The target is a gamma-glutamylcyclotransferase family protein from Hyphomicrobiales.

Target sequence: MRIFAFGTLKKGYALHDEGLSDAEFLGNYRTVQRFPMLIAGSWFAPMMLDAPGKGLRVKGELYNIAESKLPLLDALESVGSPGHFRKSIQVCRDDGSETGWAFAFLKSPDLAIPVHSGYLDEYTDGRFVPPWERQK

Starting minibinder sequence: SEKLEKLRKEYMKLGKEFYKFQPELIKKHGFKAENMTYEEFLEEAEKYFKKKGLSNFDKEEEEAFKEMSELFFRMLKKRIKFLKKKAQ

This is the structural model for those sequences.
Amino acid sequence: MRIFAFGTLKKGYALHDEGLSDAEFLGNYRTVQRFPMLIAGSWFAPMMLDAPGKGLRVKGELYNIAESKLPLLDALESVGSPGHFRKSIQVCRDDGSETGWAFAFLKSPDLAIPVHSGYLDEYTDGRFVPPWERQK
Amino acid sequence: SEKLEKLRKEYMKLGKEFYKFQPELIKKHGFKAENMTYEEFLEEAEKYFKKKGLSNFDKEEEEAFKEMSELFFRMLKKRIKFLKKKAQ
């Protein structure tokens, strides 16, 4: 199964080791469609919003995972909670080659409150508060 | 498919309970919980889940439980490192 990591699942970012440490890295890709991607919420999360056609073509990383690992990723990304989605999207290399489908973790625009950035094409923000640093 | 959807729901349910379990484990053992072996962590987790009525797992549910347990064992260590740093 192919996973497009644009946010905290990217190599060197907060949730990579928990989600994709065992995954095969396939290369750097970009969304074919535009998506609104921005920093939002109380934890400064990168959110790619389920509103294709707006925003920018988002840069990310493509991984191959075993199908048996998908439920773990869904749990890590809260898929099943309101406004948290796993969706199939098209991605390609920067030159447009190797266009194909991959899963990405999108959010409802309703979750992007408060907003801490404009639309981004690449996640490099350092403010994300991982689950183990949250007060609960 | 239908099987994956059922497993996804089970992983979500287990994750929710592990998030409740972690602060209770830290309350019980304090920062010494960082020194727990995985076997000790797993034993405490199994006791907690049994008290919550989350036992009698089938084979796939047991595998999900163990995978989530390993994930939360690693997250526990990160949580305690963060709490120690914050206390400085």

All structures and binding effects described here were predicted by a model, and none is an experimental finding.

The first step made two mutations in the starting binder, Y11L and F82S, and predicted binding was much weaker. Y11, on the binder's first helix, had rested against the target's P71 and L72, while F82, on the fourth helix, had lain against the target's E133. The variant could not be placed reliably on the target. Losing two aromatic rings probably removed useful packing, though their effects could not be separated. The starting design remained the reference, meaning the best design so far and the one each step was built on and compared with.

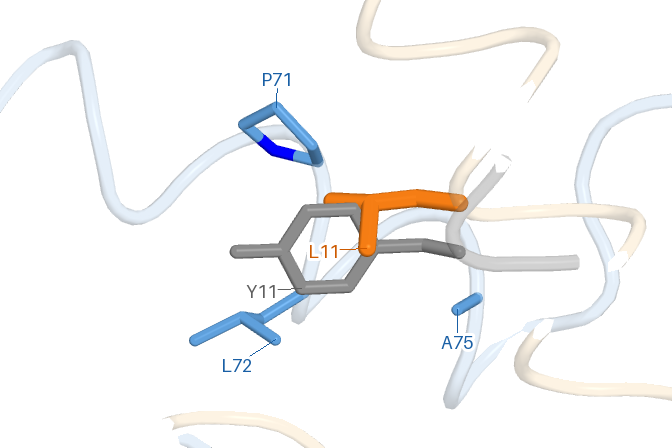
Y11L beside the target's P71, L72 and A75, with the old side chain in gray, the new one in orange and target residues in blue. Each close-up shows one of several predicted models, with close polar atoms joined by dashes; only those that persist from model to model count as bonds in the text.

Next came F82Y alone, and computed binding went down. Tyrosine kept the ring that had met the target's E133 and added only a hydroxyl, yet the binder's position became uncertain. With no dependable new contacts to inspect, the reason was unclear.

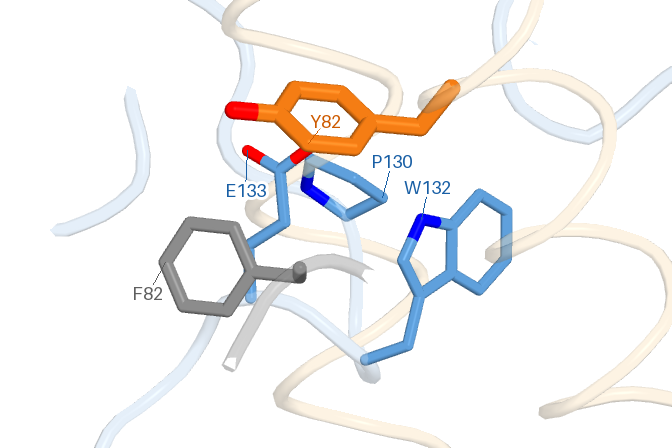
F82Y, with the variant laid onto the reference pose, near the target's P130, W132 and E133.

The combination of M12L and R79W was predicted to be very damaging. The binder's M12 had touched the target's A75 and S78. Its R79 had leaned on the target's W132 and hydrogen bonded to the backbone of W132 and R134. No trustworthy arrangement emerged for the variant. Tryptophan cannot reproduce arginine's spread of hydrogen bond donors, which may explain the loss, but the branched leucine could also have fitted poorly.

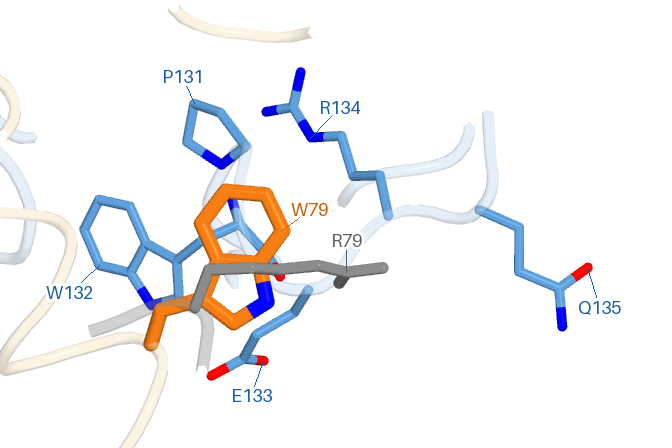
R79W next to the target stretch from P131 to Q135.

With K78W, the binder was predicted to bind far more weakly. K78 had done two jobs, forming a salt bridge with the target's E18 and lying against the target's W132. The model could not settle on a complex for the variant. Plausibly the missing positive charge, the bulk of the ring, or both were responsible.

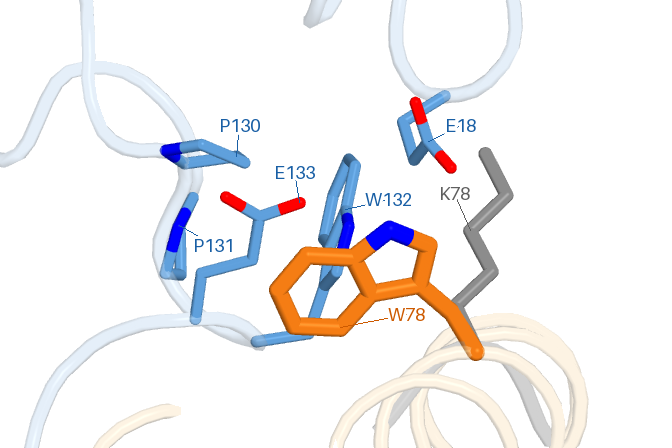
K78W, with the variant superimposed on the reference pose, near the target's E18 and P130 to E133.

The next step paired M75F with F82Y, and predicted binding was stronger. The binder's F75 kept methionine's contacts with the target's P131 and W132 and also reached E18, while Y82 sat against the target's E133 as phenylalanine had. Elsewhere, the binder's L4, Y11 and L71 picked up the target's P71, A75 and L76 respectively, and its M12 lost touch with A75. Because F82Y alone had been unfavorable, M75F was the likely source of the gain, perhaps because a flat, rigid ring suits a surface of proline and tryptophan. Both mutations were carried into the new reference.

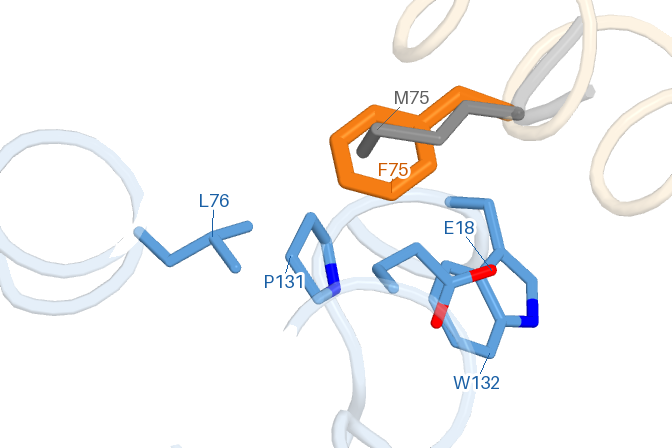
M75F among the target's E18, L76, P131 and W132.

Together, A33L and F72S were expected to hurt. Neither binder position, on the second and fourth helices respectively, had a lasting contact with the target before or after, so the interface offered no explanation. One possibility is that the changes in size and polarity disturbed the binder's own packing.

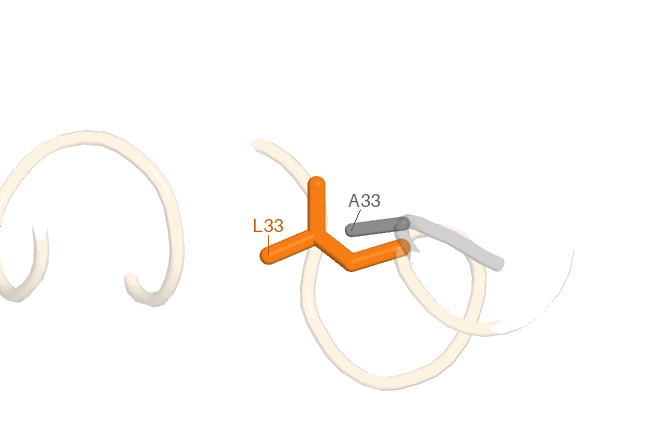
A33L in the binder, with no target residue close enough to be drawn.

Computed binding went up sharply with R8S. In the reference, the binder's R8 had lain against the target's D74 and V79, but it had also held its positive charge close to the target's R86. Serine gave up V79, stayed in contact with D74 and formed a hydrogen bond to it. The binder's M12 also gained contact with the target's A75 and S78, while its Y11 let go of A75. The likely benefit was relief from charge repulsion, combined with a short hydrogen bond donor well placed for the aspartate. R8S joined M75F and F82Y in the reference.

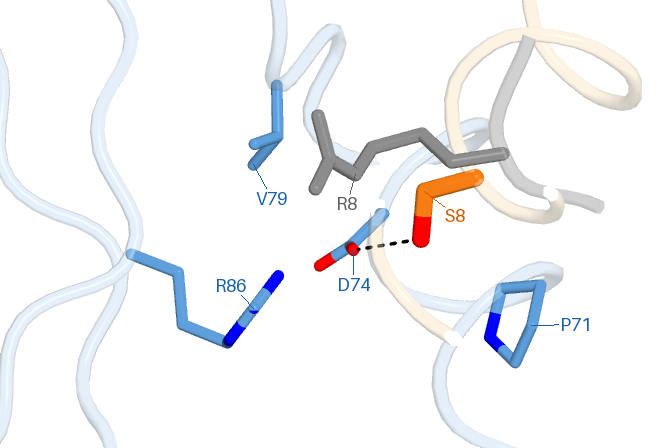
R8S with the target's P71, D74, V79 and R86.

Y82K followed, and predicted binding was much weaker. The lysine still touched the target's E133 and even added a salt bridge to it, while the binder's M12 lost its contact with the target's A75. An exposed salt bridge is often worth little, because both charges are already well served by water. Here it apparently could not make up for the broad face of an aromatic ring.

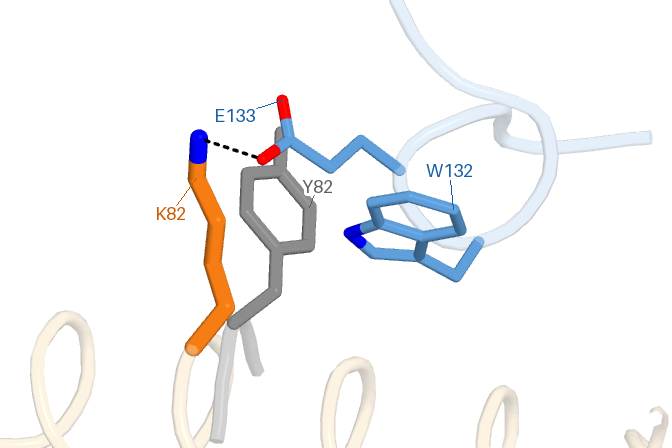
Y82K alongside the target's W132 and E133.

The M68I variant was predicted to bind more weakly. The binder's M68 had rested on the target's A75, whereas isoleucine only grazed that residue and the target's L72. Being shorter and branched close to the backbone, it probably lacked the reach of methionine.

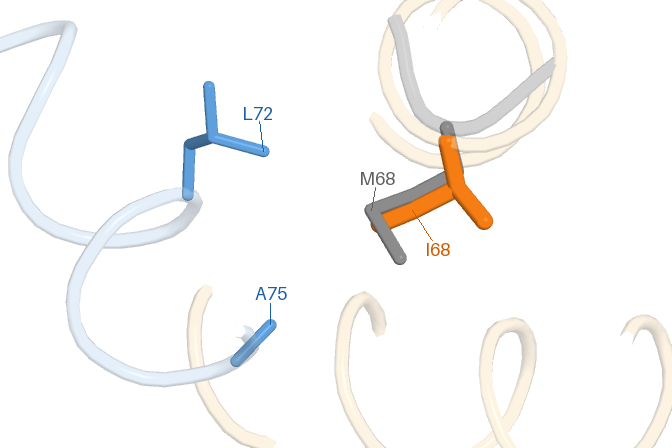
M68I opposite the target's L72 and A75.

K78L was expected to hurt a great deal. Leucine preserved the contact with the target's W132 but could not form the salt bridge to the target's E18. This largely separated the lysine's two jobs and suggested that nonpolar contact alone was not enough. Unlike the charge introduced at binder position 82, this one appeared to earn its place.

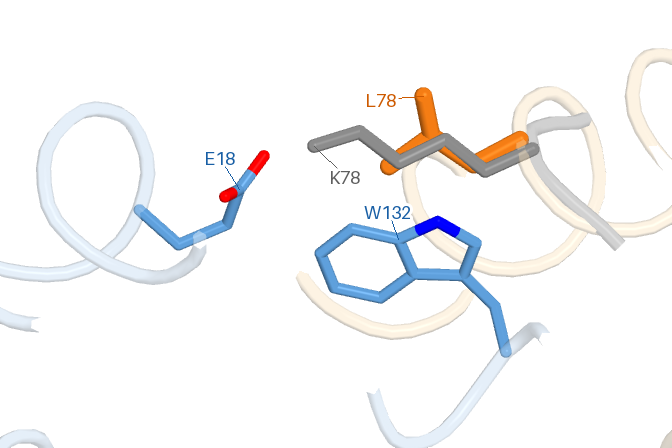
K78L with the target's E18 and W132.

When L4R and M68F were introduced together, computed binding fell steeply. The binder's L4 had lain against the target's E67 and P71, and its M68 against the target's A75. An arginine might in principle pair with E67, but the variant had no reliable placement in which to check this. Either the new charge or the new ring could have been at fault.

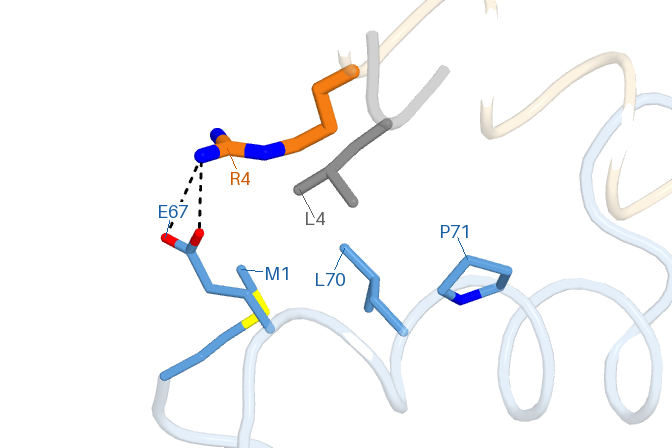
L4R near the target's M1, E67, L70 and P71.

Another pair, E5Q and Y11A, gave weaker predicted binding. The binder's E5 had formed a salt bridge with the target's R86, and the neutral glutamine made no persistent contact. Alanine at position 11 still met the target's P71 but no longer reached L72, which the binder's L71 now touched. Both the lost charge pair and the smaller packing surface were reasonable suspects.

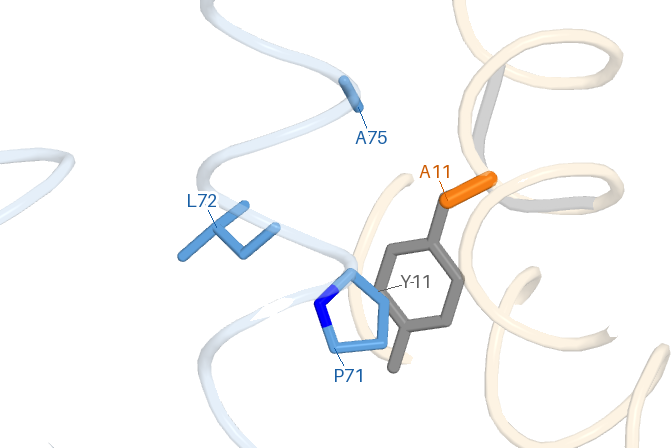
Y11A facing the target's P71, L72 and A75.

Combining Y19E with the reversion F75M was predicted to be highly damaging. The binder's Y19 had leaned on the target's P131, while glutamate found no steady partner. Methionine at position 75 kept the target's P131 and W132 but lost E18. The salt bridge from the binder's R74 to E18 also disappeared, as did the contact between its M12 and the target's A75. Removing both rings from around P131 seemed costly, although the share due to each was unknown.

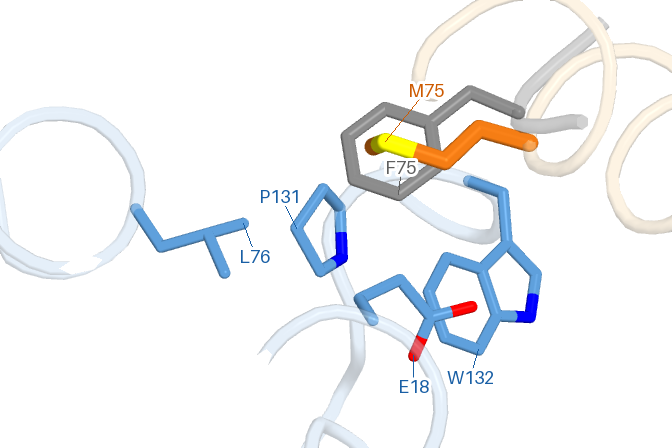
F75M among the target's E18, L76, P131 and W132.

Y11P sent computed binding far down. The tyrosine ring that had covered the target's P71 and L72 was gone, and the model found no convincing way to seat the binder. Proline lacks the backbone hydrogen that a helix needs for its hydrogen bonds. Since the variant with alanine here had suffered less, distortion of the first helix probably added to the loss of packing.

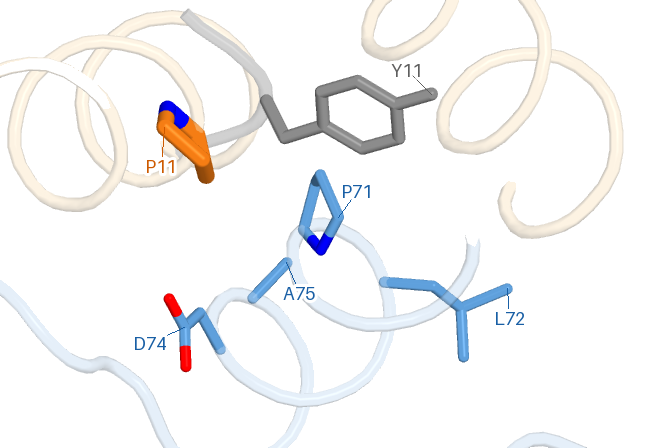
Y11P beside the target's P71, L72, D74 and A75.

A binder carrying E5T and K78H was predicted to bind more weakly. Threonine lost the salt bridge to the target's R86. Histidine stayed against the target's W132 and replaced the salt bridge to the target's E18 with a hydrogen bond, while the binder's L71 gained contact with the target's L72. Keeping a polar link to E18 may be why the drop was milder than with leucine or tryptophan, though the cost could not be assigned to either mutation.

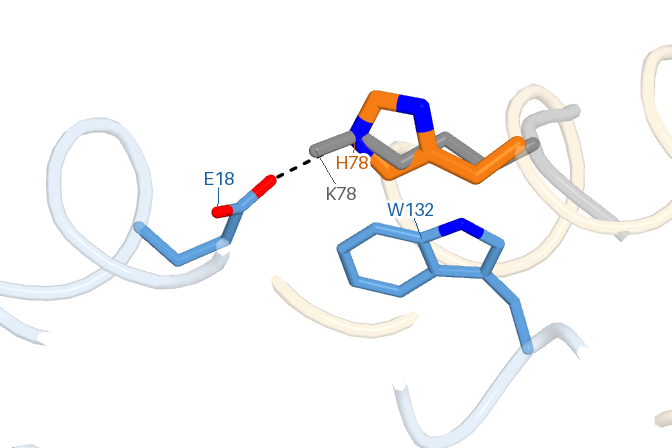
K78H with the target's E18 and W132.

The reversion Y82F was predicted to be tolerated, leaving binding about the same. Either ring lay against the target's E133, so the hydroxyl seemed to matter little in this background. That supported M75F as the useful half of the earlier pair, although it left the drop with F82Y alone unexplained. The reference kept Y82.

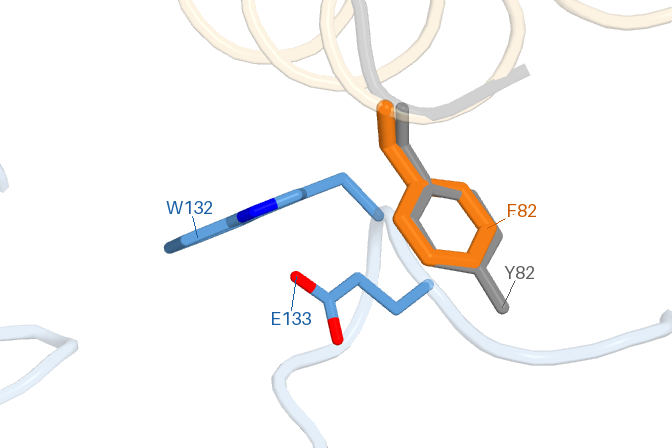
Y82F alongside the target's W132 and E133.

On its own, M68F made predicted binding much weaker. The ring kept the contact with the target's A75 and added L72, but the binder's R74 lost its salt bridge to the target's E18. A rigid, bulky group may have shifted the fourth helix at the expense of that pairing. Together with M68I, this suggested that the site favored methionine's slim, flexible chain.

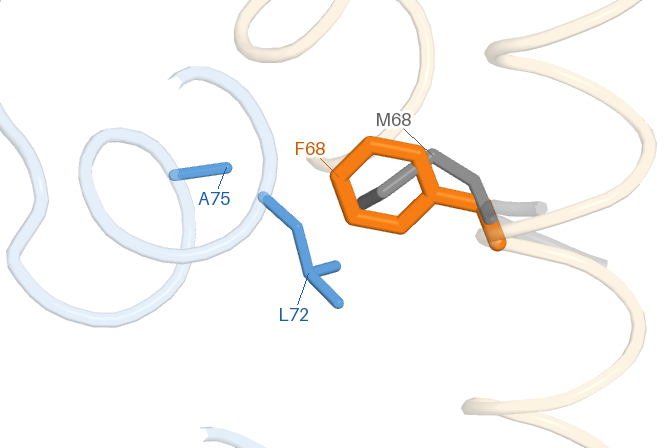
M68F opposite the target's L72 and A75.

Y19T and K78E, made together, were expected to hurt severely. Threonine removed the ring that had met the target's P131, and glutamate put a negative charge where lysine had paired with the target's E18. The modelled complex was too uncertain to show new contacts. Repulsion from E18 would fit the other results at binder position 78, but losing Y19 may have contributed too.

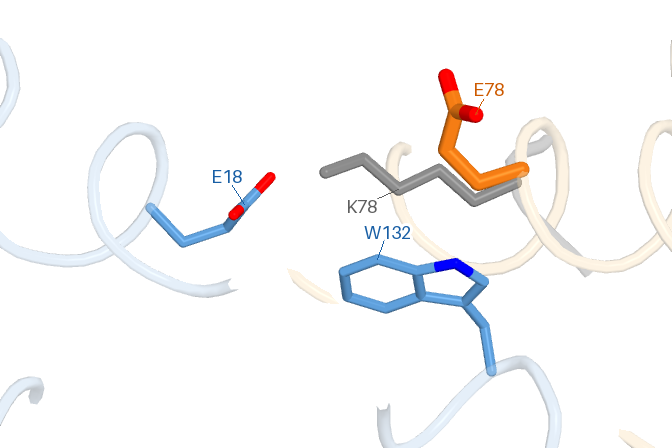
K78E, with the variant overlaid on the reference pose, near the target's E18 and W132.

With F75Y, computed binding went down. Tyrosine touched the same target residues as phenylalanine, E18, P131 and W132, but the salt bridge between the binder's R74 and E18 was lost. The added hydroxyl may have crowded that glutamate or been awkward to bury, and the reference kept F75.

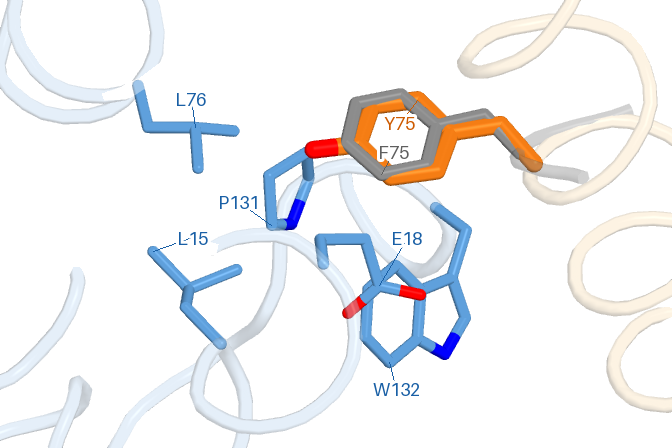
F75Y surrounded by the target's L15, E18, L76, P131 and W132.

The best design overall carried R8S, M75F and F82Y. It was predicted to bind much more tightly than the starting binder, and its interface was modelled with confidence.

Final sequence: SEKLEKLSKEYMKLGKEFYKFQPELIKKHGFKAENMTYEEFLEEAEKYFKKKGLSNFDKEEEEAFKEMSELFFRFLKKRIKYLKKKAQ

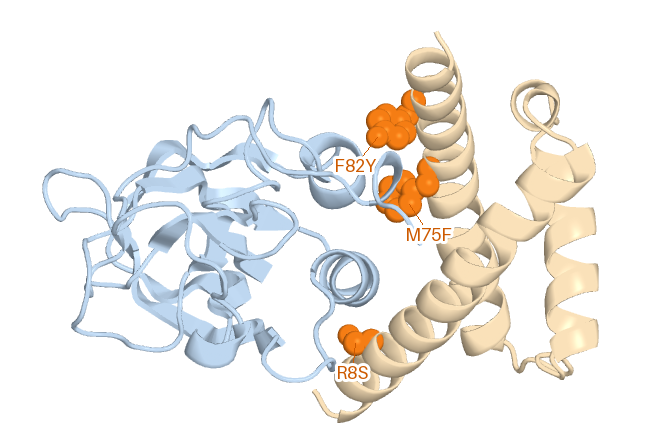
The whole final complex, with the target in pale blue, the binder in pale orange and the side chains that differ from the start as orange spheres.

For this target, the predictions favored a binder that engaged through its first and fourth helices. On the first, L4, L7, Y11 and M12 supplied nonpolar surface for the target's P71, L72 and A75, and Y19 reached the target's P131. Binder position 8 did much better with a small hydrogen bond donor for the target's D74 than with arginine. The nearby target R86 appeared to prefer an acidic partner such as the binder's E5, although E5, like L4, M12 and Y19, was only changed alongside another residue.

On the fourth helix, the predictions favored phenylalanine at position 75 against the target's E18, P131 and W132, and a positive K78 paired with E18, accompanied by R74. They also favored a flexible methionine at 68 and an aromatic ring at 82 against the target's E133. The binder's R79, hydrogen bonded to the target backbone at W132 and R134, looked worth keeping, though it was never tested alone.

The changes to avoid, by these predictions, were a positive charge near the target's R86, proline within the first helix, and loss of the charge at binder position 78. Isoleucine or phenylalanine at binder position 68, tyrosine at 75 and lysine at 82 were also disfavored, even where they kept the old contact or added a new one.